Researcher: The target is a BFN domain-containing protein, with the sequence MAVRVKARVRSGGNEIIGYALVNSGYETDSPELLVPSEMAEALGVYPNVKEAVVERYRAVGGSEVRMLRLREAGEVEVLAEGRSSQPVRCDLVVSEGEDELIISDKLASKLGIVIIDPGEGVWCFRDELGKRERR

The starting minibinder is NAAERAFLRRQAAGLQRWWARHSDEITFEEFSSPARMERMFPADDARIIIAFLNEFYREWLRENGQ

Predicted starting complex, target first:
């Protein structure tokens, strides 16, 4: 069980609001958001990805998984009761087969997310540490 | 509220286009199930999205001779 946050994701004048998994250990060089291909299509950035970089990964079992990286194409805002985070620009990484948004460690840091109790899904914004908890 | 509903309709249209391309791999019933949609979208939004998906599916069936 892990922390999930409500997120607004914007790209090219379109947006979606969905739940995003805050996945500790999703390490990247820059902020990025993993986006299921169906949610990317709901956002309007898939399948017509003229400037995407195709990345290939080997899954457990040896099959190849392809992902499409859209550099600096997204803007993410965490929506919480009574406030939201500052918007943060990030790469969008579109993946087939995933069914939820996944926030990288660097993106979570820039959004100001602090994980308090991953087993209970408890978190707060960094400036709320010791003062308020969110679920 | 009318603006929020129009917004969710556009999202559902994108989801329907995705489904139509993958219809050999996943049934509409499984794709549009409340359990699946609620993993991706807040529950209130998911209900509205599912309603639009059902509307779009009925249209898709007419267009595909069903």
């Amino acid at each position: 069980m892990a922390v999930r946050v409500k997120a607004r994701v914007r790209s090219g004048g379109n947006e979606i609001i969905g739940y995003a998994l805050v996945n500790s250990g999703y390490e990247t060089d820059s902020p990025e958001l993993l986006v299921p291909s169906e949610m990317a299509e709901a956002l309007g950035v898939y399948p017509n990805v003229k400037e995407a970089v195709v990345e290939r990964y080997r899954a457990v079992g040896g099959s190849e998984v392809r992902m499409l990286r859209l550099r600096e194409a997204g803007e993410v805002e965490v929506l919480a009761e009574g406030r939201s985070s500052q918007p943060v620009r990030c790469d969008l990484v579109v993946s087939e087969g995933e069914d939820e948004l996944i926030i990288s460690d660097k993106l979570a840091s820039k959004l100001g997310i602090v994980i308090i109790d991953p087993g209970e899904g408890v978190w707060c914004f960094r400036d709320e540490l010791g003062k308020r908890e969110r679920r | 509220n009318a603006a929020e509903r129009a917004f969710l309709r556009r999202q559902a249209a994108g989801l329907q286009r995705w489904w139509a391309r993958h219809s050999d791999e996943i049934t509409f019933e499984e794709f549009s199930s409340p359990a699946r949609m609620e993993r991706m979208f807040p529950a209130d939004d998911a209900r509205i999205i599912i309603a639009f998906l059902n509307e779009f599916y009925r249209e898709w069936l007419r267009e595909n001779g069903q």

Modeller: All structures and binding outcomes here are computed, not measured.

Researcher: Binder Phe31, in helix 2, only grazes target Glu38. Is F31I a downgrade?

Modeller: Yes, a large predicted downgrade, with no reliable bound pose. Phe31 may support the binder's own fold, since its target contact explains little.

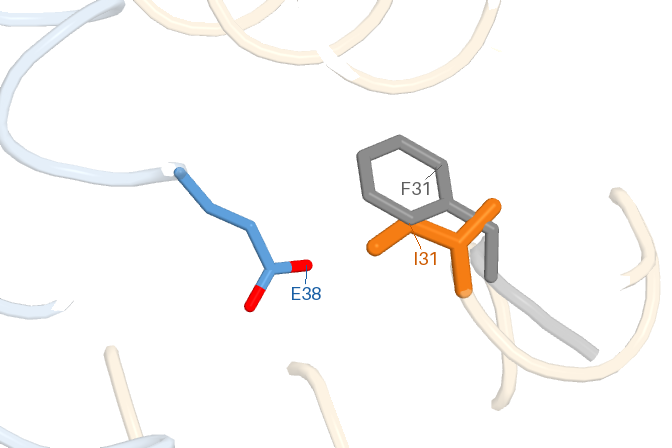
F31I beside target Glu38, with the old side chain gray, the new one orange and target residues blue. Here and below, any dashes link polar atoms that lie close in one sampled model; only those that persist from model to model count as bonds in the text.

Researcher: Binder Gly14, in helix 1, lightly touches target Glu41 and Ala42. How does G14S compare with the reference, our best design so far?

Modeller: It falls short in predicted affinity. Serine packs against Ala42, but binder Arg17 loses its salt bridge to target Glu41, and binder Gln11 shifts its hydrogen bond from target Glu15 to Ile17. The added side chain probably displaces the helix.

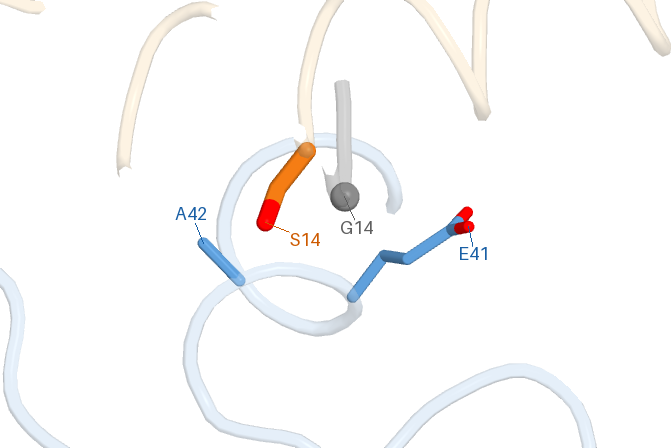
G14S with target Glu41 and Ala42.

Researcher: How does binding shift with G14Y at that same position?

Modeller: Predicted binding drops sharply, and no dependable pose emerges. A rigid ring probably fits poorly so close to the target.

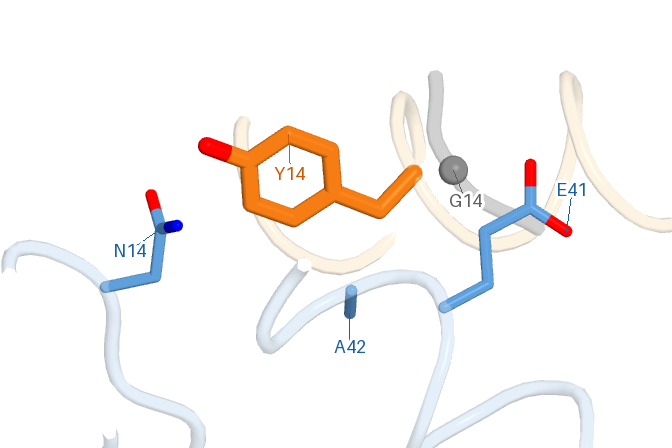
G14Y with target Asn14, Glu41 and Ala42.

Researcher: Binder Arg21, in helix 1, pairs with target Glu41 and rests on Pro47. Binder Pro42, in a loop, meets target Lys6, Ile17 and Tyr19. Does R21K with P42Y hurt binding?

Modeller: Yes, badly in the prediction, which leaves the pose uncertain. Lysine may pair less well, or tyrosine may crowd the target's strands.

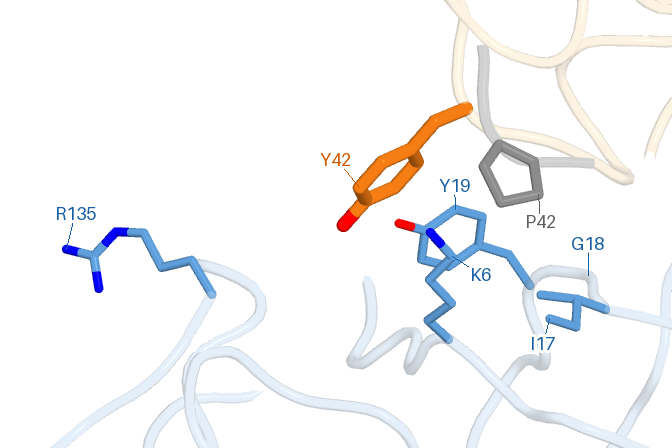
P42Y with target Lys6, Ile17, Gly18, Tyr19 and Arg135.

Researcher: The binder's own Glu38, in helix 3, brushes target Tyr19. Is E38Q a downgrade?

Modeller: No, a predicted upgrade, and the new reference. Glutamine also just brushes Tyr19, so contacts don't explain it. Removing a negative charge near an acidic surface might help.

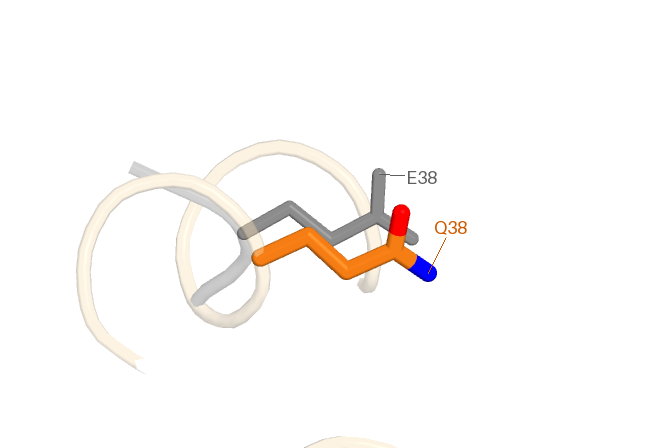
E38Q, with no target residue near enough to draw.

Researcher: In binder helix 1, Phe7 packs against target Glu15, while Gln11 hydrogen-bonds to Glu15's backbone and touches Ile16 and Ala42. How does F7M with Q11N compare?

Modeller: It outperforms the reference in the prediction and replaces it. Met7 lies against target Asn14 and Glu15, and Asn11 hydrogen-bonds to the backbones of both Glu15 and Ala42. The shorter amide may suit that gap, though either replacement could be responsible.

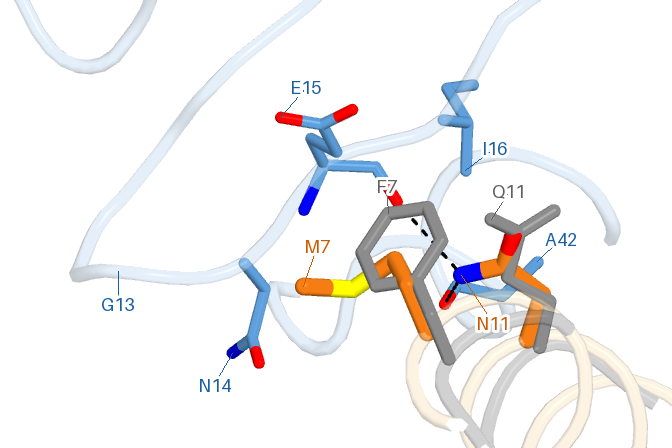
Q11N and F7M with target Gly13, Asn14, Glu15, Ile16 and Ala42.

Researcher: Binder Phe31 and Gln38 skim target Glu38 and Tyr19, respectively. How does binding shift with F31H plus Q38M?

Modeller: Far downward in the prediction, with no trustworthy pose. Losing Phe31 is the suspect, given F31I, but Met38 could contribute.

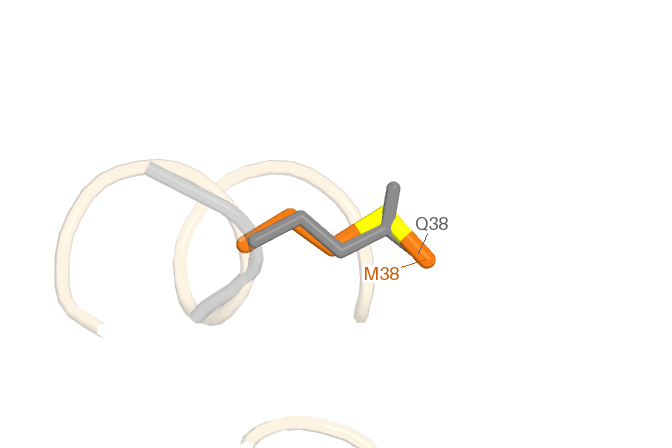
Q38M laid onto the earlier design's pose, with no target residue near enough to draw.

Researcher: In binder helix 3, Met37 has no consistent target contact and Gln38 brushes target Tyr19. Does M37F with Q38E hurt?

Modeller: No, it helps predicted binding and becomes the reference. Contacts are unchanged and offer no explanation. Phe37 might firm up the binder's fold, but it arrives together with the restored glutamate, so the credit is uncertain.

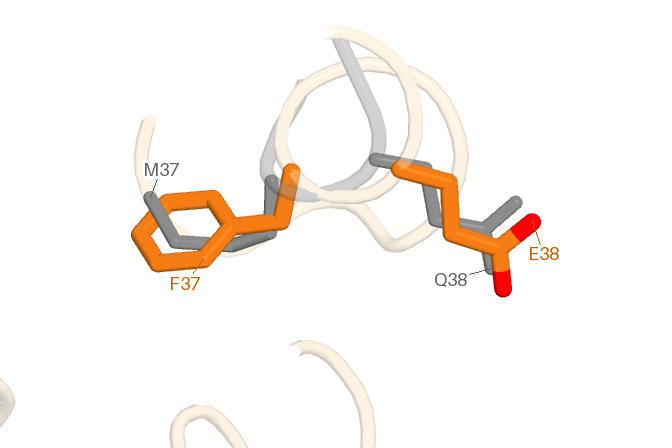
Q38E and M37F, with no target residue near enough to draw.

Researcher: Binder Asn11 links the backbones of target Glu15 and Ala42. Is N11Y a downgrade?

Modeller: Yes, a steep predicted one. Tyrosine hydrogen-bonds to the backbones of target Glu15, Ile16 and Ile17, but loses Ala42. Bridging the target's strand and helix may matter more than extra bonds along the strand.

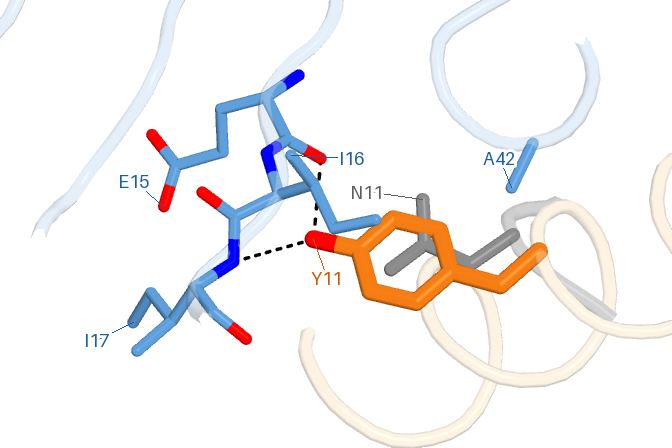
N11Y with target Glu15, Ile16, Ile17 and Ala42.

Researcher: Binder Arg17 forms a salt bridge with target Glu41, and binder Phe31 grazes target Glu38. How does R17K with F31V compare?

Modeller: It falls far short in predicted affinity. Val31 still grazes Glu38, but Lys17 hardly reaches Glu41. Both the lost bridge and the missing phenyl ring are plausible causes.

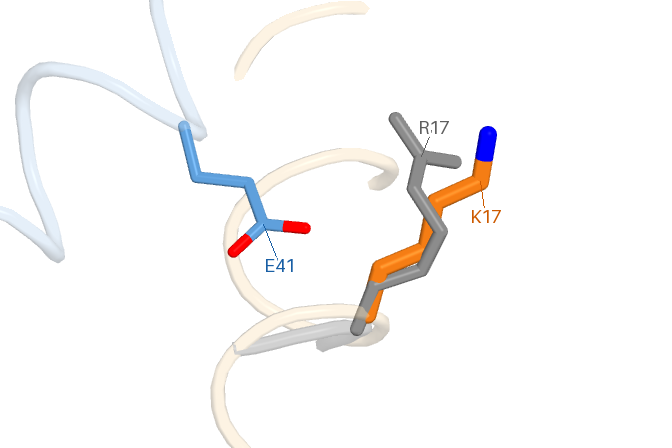
R17K with target Glu41.

Researcher: Binder Met7 rests on target Glu15, and binder Arg39, in helix 3, just touches target Tyr19. How does binding shift with M7V and R39N?

Modeller: Strongly downward, as modelled. Val7 keeps its contact and Asn39 skims target Tyr19, Asp99 and Glu100, while binder Leu15 loses target Ala42. Both new residues favor helices less, and a positive charge near acidic residues is gone, so either could be costly.

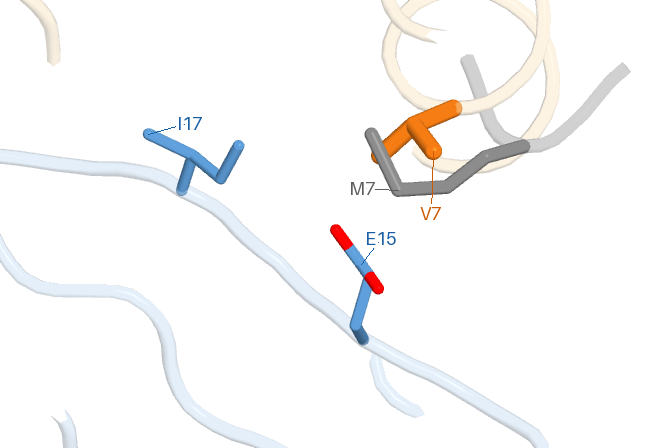
M7V with target Glu15 and Ile17.

Researcher: Binder Arg21 meets target Glu41 and Pro47, and binder Pro42 now sits on target Lys6 and Ile17. Does R21L with P42L hurt?

Modeller: Yes, predicted binding suffers greatly. Leu42 adds target Tyr19, but Leu21 makes no lasting contact. The missing salt bridge or a looser loop may outweigh the added packing.

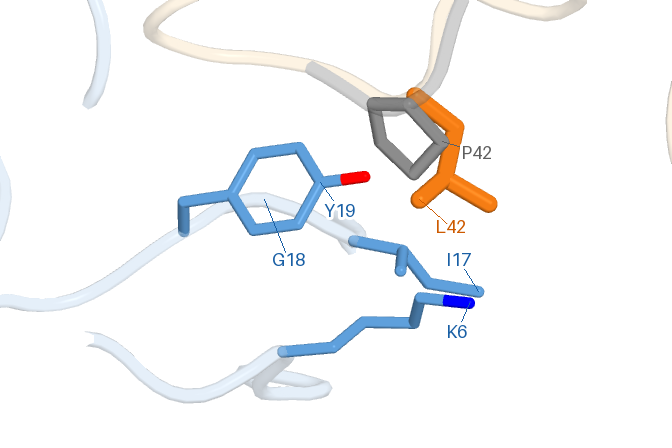
P42L with target Lys6, Ile17, Gly18 and Tyr19.

Researcher: Binder Gly14 still lies lightly against target Glu41 and Ala42. Is G14H a downgrade?

Modeller: Yes, a large one in the prediction. Histidine hydrogen-bonds to both backbones and reaches target Gly44, but binder Trp18 loses target Ser37, and binder Phe41 trades target Met39 for Ile16. The ring seems to push the binder out of place.

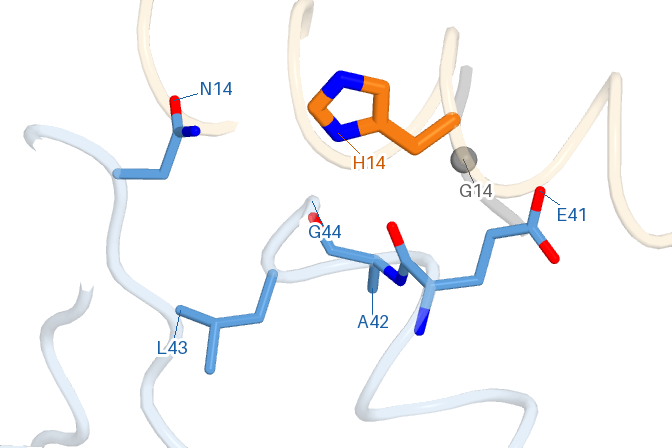
G14H with target Asn14, Glu41, Ala42, Leu43 and Gly44.

Researcher: Binder Leu15, in helix 1, packs against target Glu38 and Ala42. How does L15R compare?

Modeller: Its predicted affinity falls far short, with no credible pose. Despite the nearby glutamate, this spot probably needs compact, nonpolar packing.

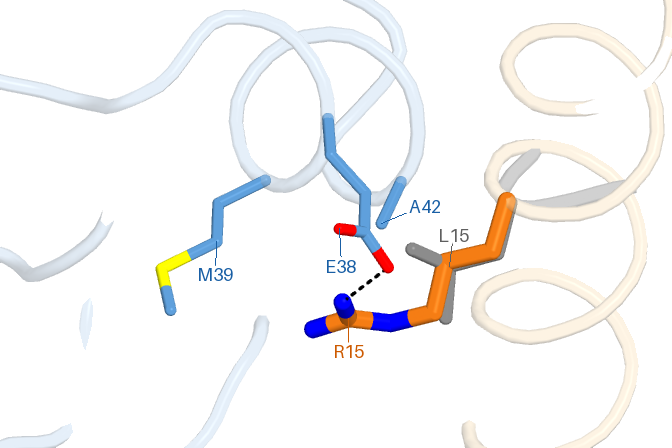
L15R with target Glu38, Met39 and Ala42.

Researcher: Binder Asn11 bonds to target Glu15 and Ala42. Binder Met40, in helix 3, covers target Glu38 and Met39 and shares a backbone hydrogen bond with Tyr19. How does binding shift with N11T and M40Q?

Modeller: Sharply downward in the prediction. Gln40 keeps the backbone bond and adds hydrogen bonds to target Glu38 and Asp99, while Thr11 loses both of asparagine's. The new polar contacts may not repay that loss or the loss of methionine's nonpolar surface.

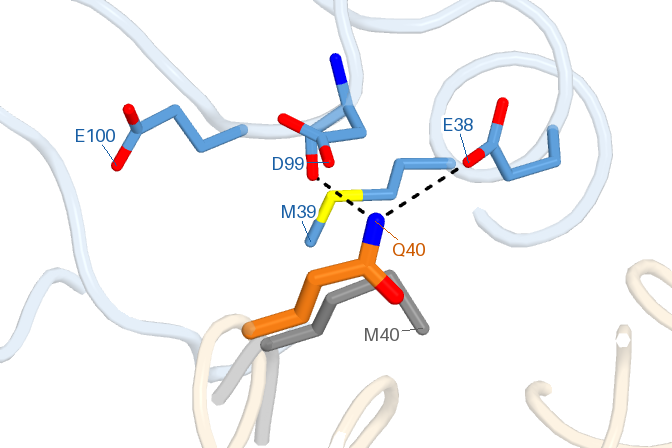
M40Q with target Glu38, Met39, Asp99 and Glu100.

Researcher: Binder Trp18, in helix 1, hydrogen-bonds to target Ser37 and lies across Glu38 and Glu41, while binder Phe31 grazes that Glu38. Does W18F with F31L hurt?

Modeller: Yes, severely in the prediction, and no pose is convincing. Phenylalanine lacks tryptophan's hydrogen-bond donor, but losing Phe31 might alone account for it.

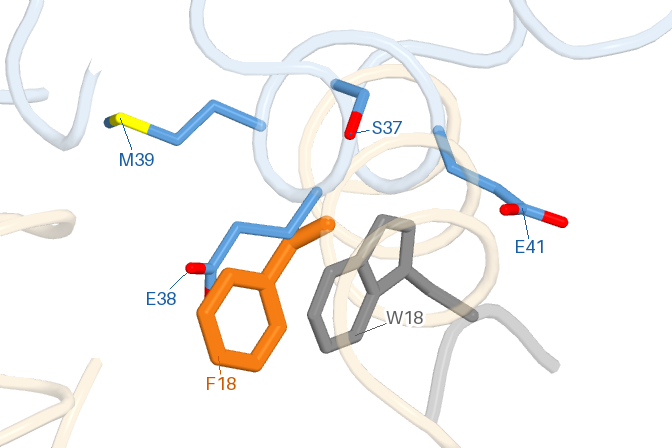
W18F laid onto the earlier design's pose, with target Ser37, Glu38, Met39 and Glu41.

Researcher: Binder Arg17 and helix 3's Arg36 form salt bridges with target Glu41 and Glu38, respectively. Is R17K with R36N a downgrade?

Modeller: Yes, a major predicted downgrade, without a reliable pose. Asparagine is uncharged and lysine has less reach, so both bridges may suffer.

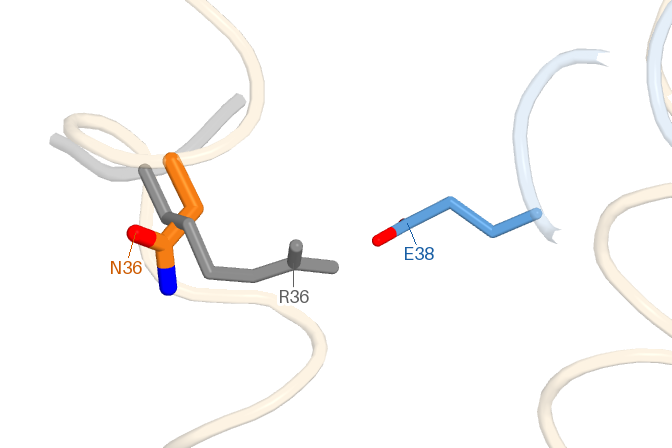
R36N laid onto the earlier design's pose, with target Glu38.

Researcher: How does G14R compare, replacing the binder glycine beside target Glu41 and Ala42?

Modeller: It falls short in predicted affinity, though less than tyrosine or histidine. Arginine hydrogen-bonds to target Asn14 and Ala42's backbone, but binder Asn11 loses its bond to Ala42. A flexible chain may fit better than a ring while still disturbing its neighbors.

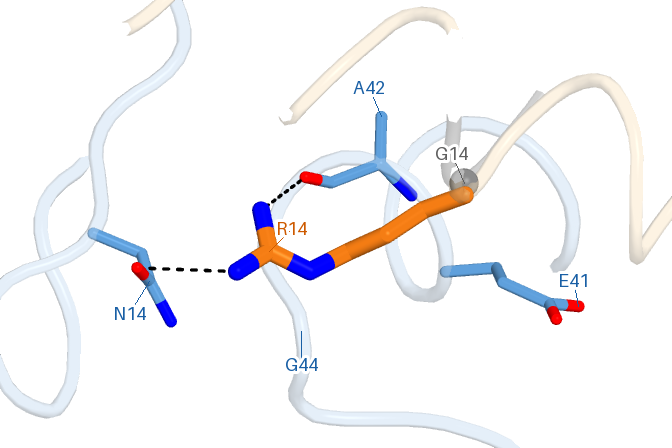
G14R with target Asn14, Glu41, Ala42 and Gly44.

Researcher: Which design is best overall?

Modeller: The one carrying F7M, Q11N and M37F, with position 38 back to glutamate. It has a confidently modelled interface and is predicted to bind far better than the start. Its sequence is NAAERAMLRRNAAGLQRWWARHSDEITFEEFSSPARFERMFPADDARIIIAFLNEFYREWLRENGQ

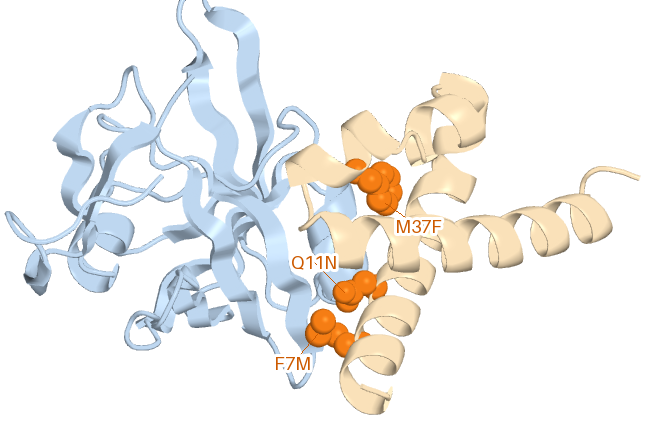
The final complex, with the target pale blue, the binder pale orange and side chains that differ from the start as orange spheres.

Researcher: What does this target want from a binder?

Modeller: The predictions favor arginines at binder positions 17 and 21 for target Glu41, and at 36 for target Glu38. Binder Trp18 supplies a broad ring and a hydrogen bond to target Ser37, and Asn11 a short amide linking the target's strand and helix. Nonpolar packing comes from binder Met7, Leu15, Met40, Phe41 and Pro42, with Met40's backbone also bonding to target Tyr19. Many of these changed only in pairs, and Phe41 never changed, so their individual worth is uncertain.

The predictions also favor keeping binder Gly14 and Phe31, and possibly Phe37, despite their scant target contact. They disfavor side chains at 14, especially rings, along with tyrosine at 11, arginine at 15, and new contacts gained at the expense of the existing salt bridges and hydrogen bonds.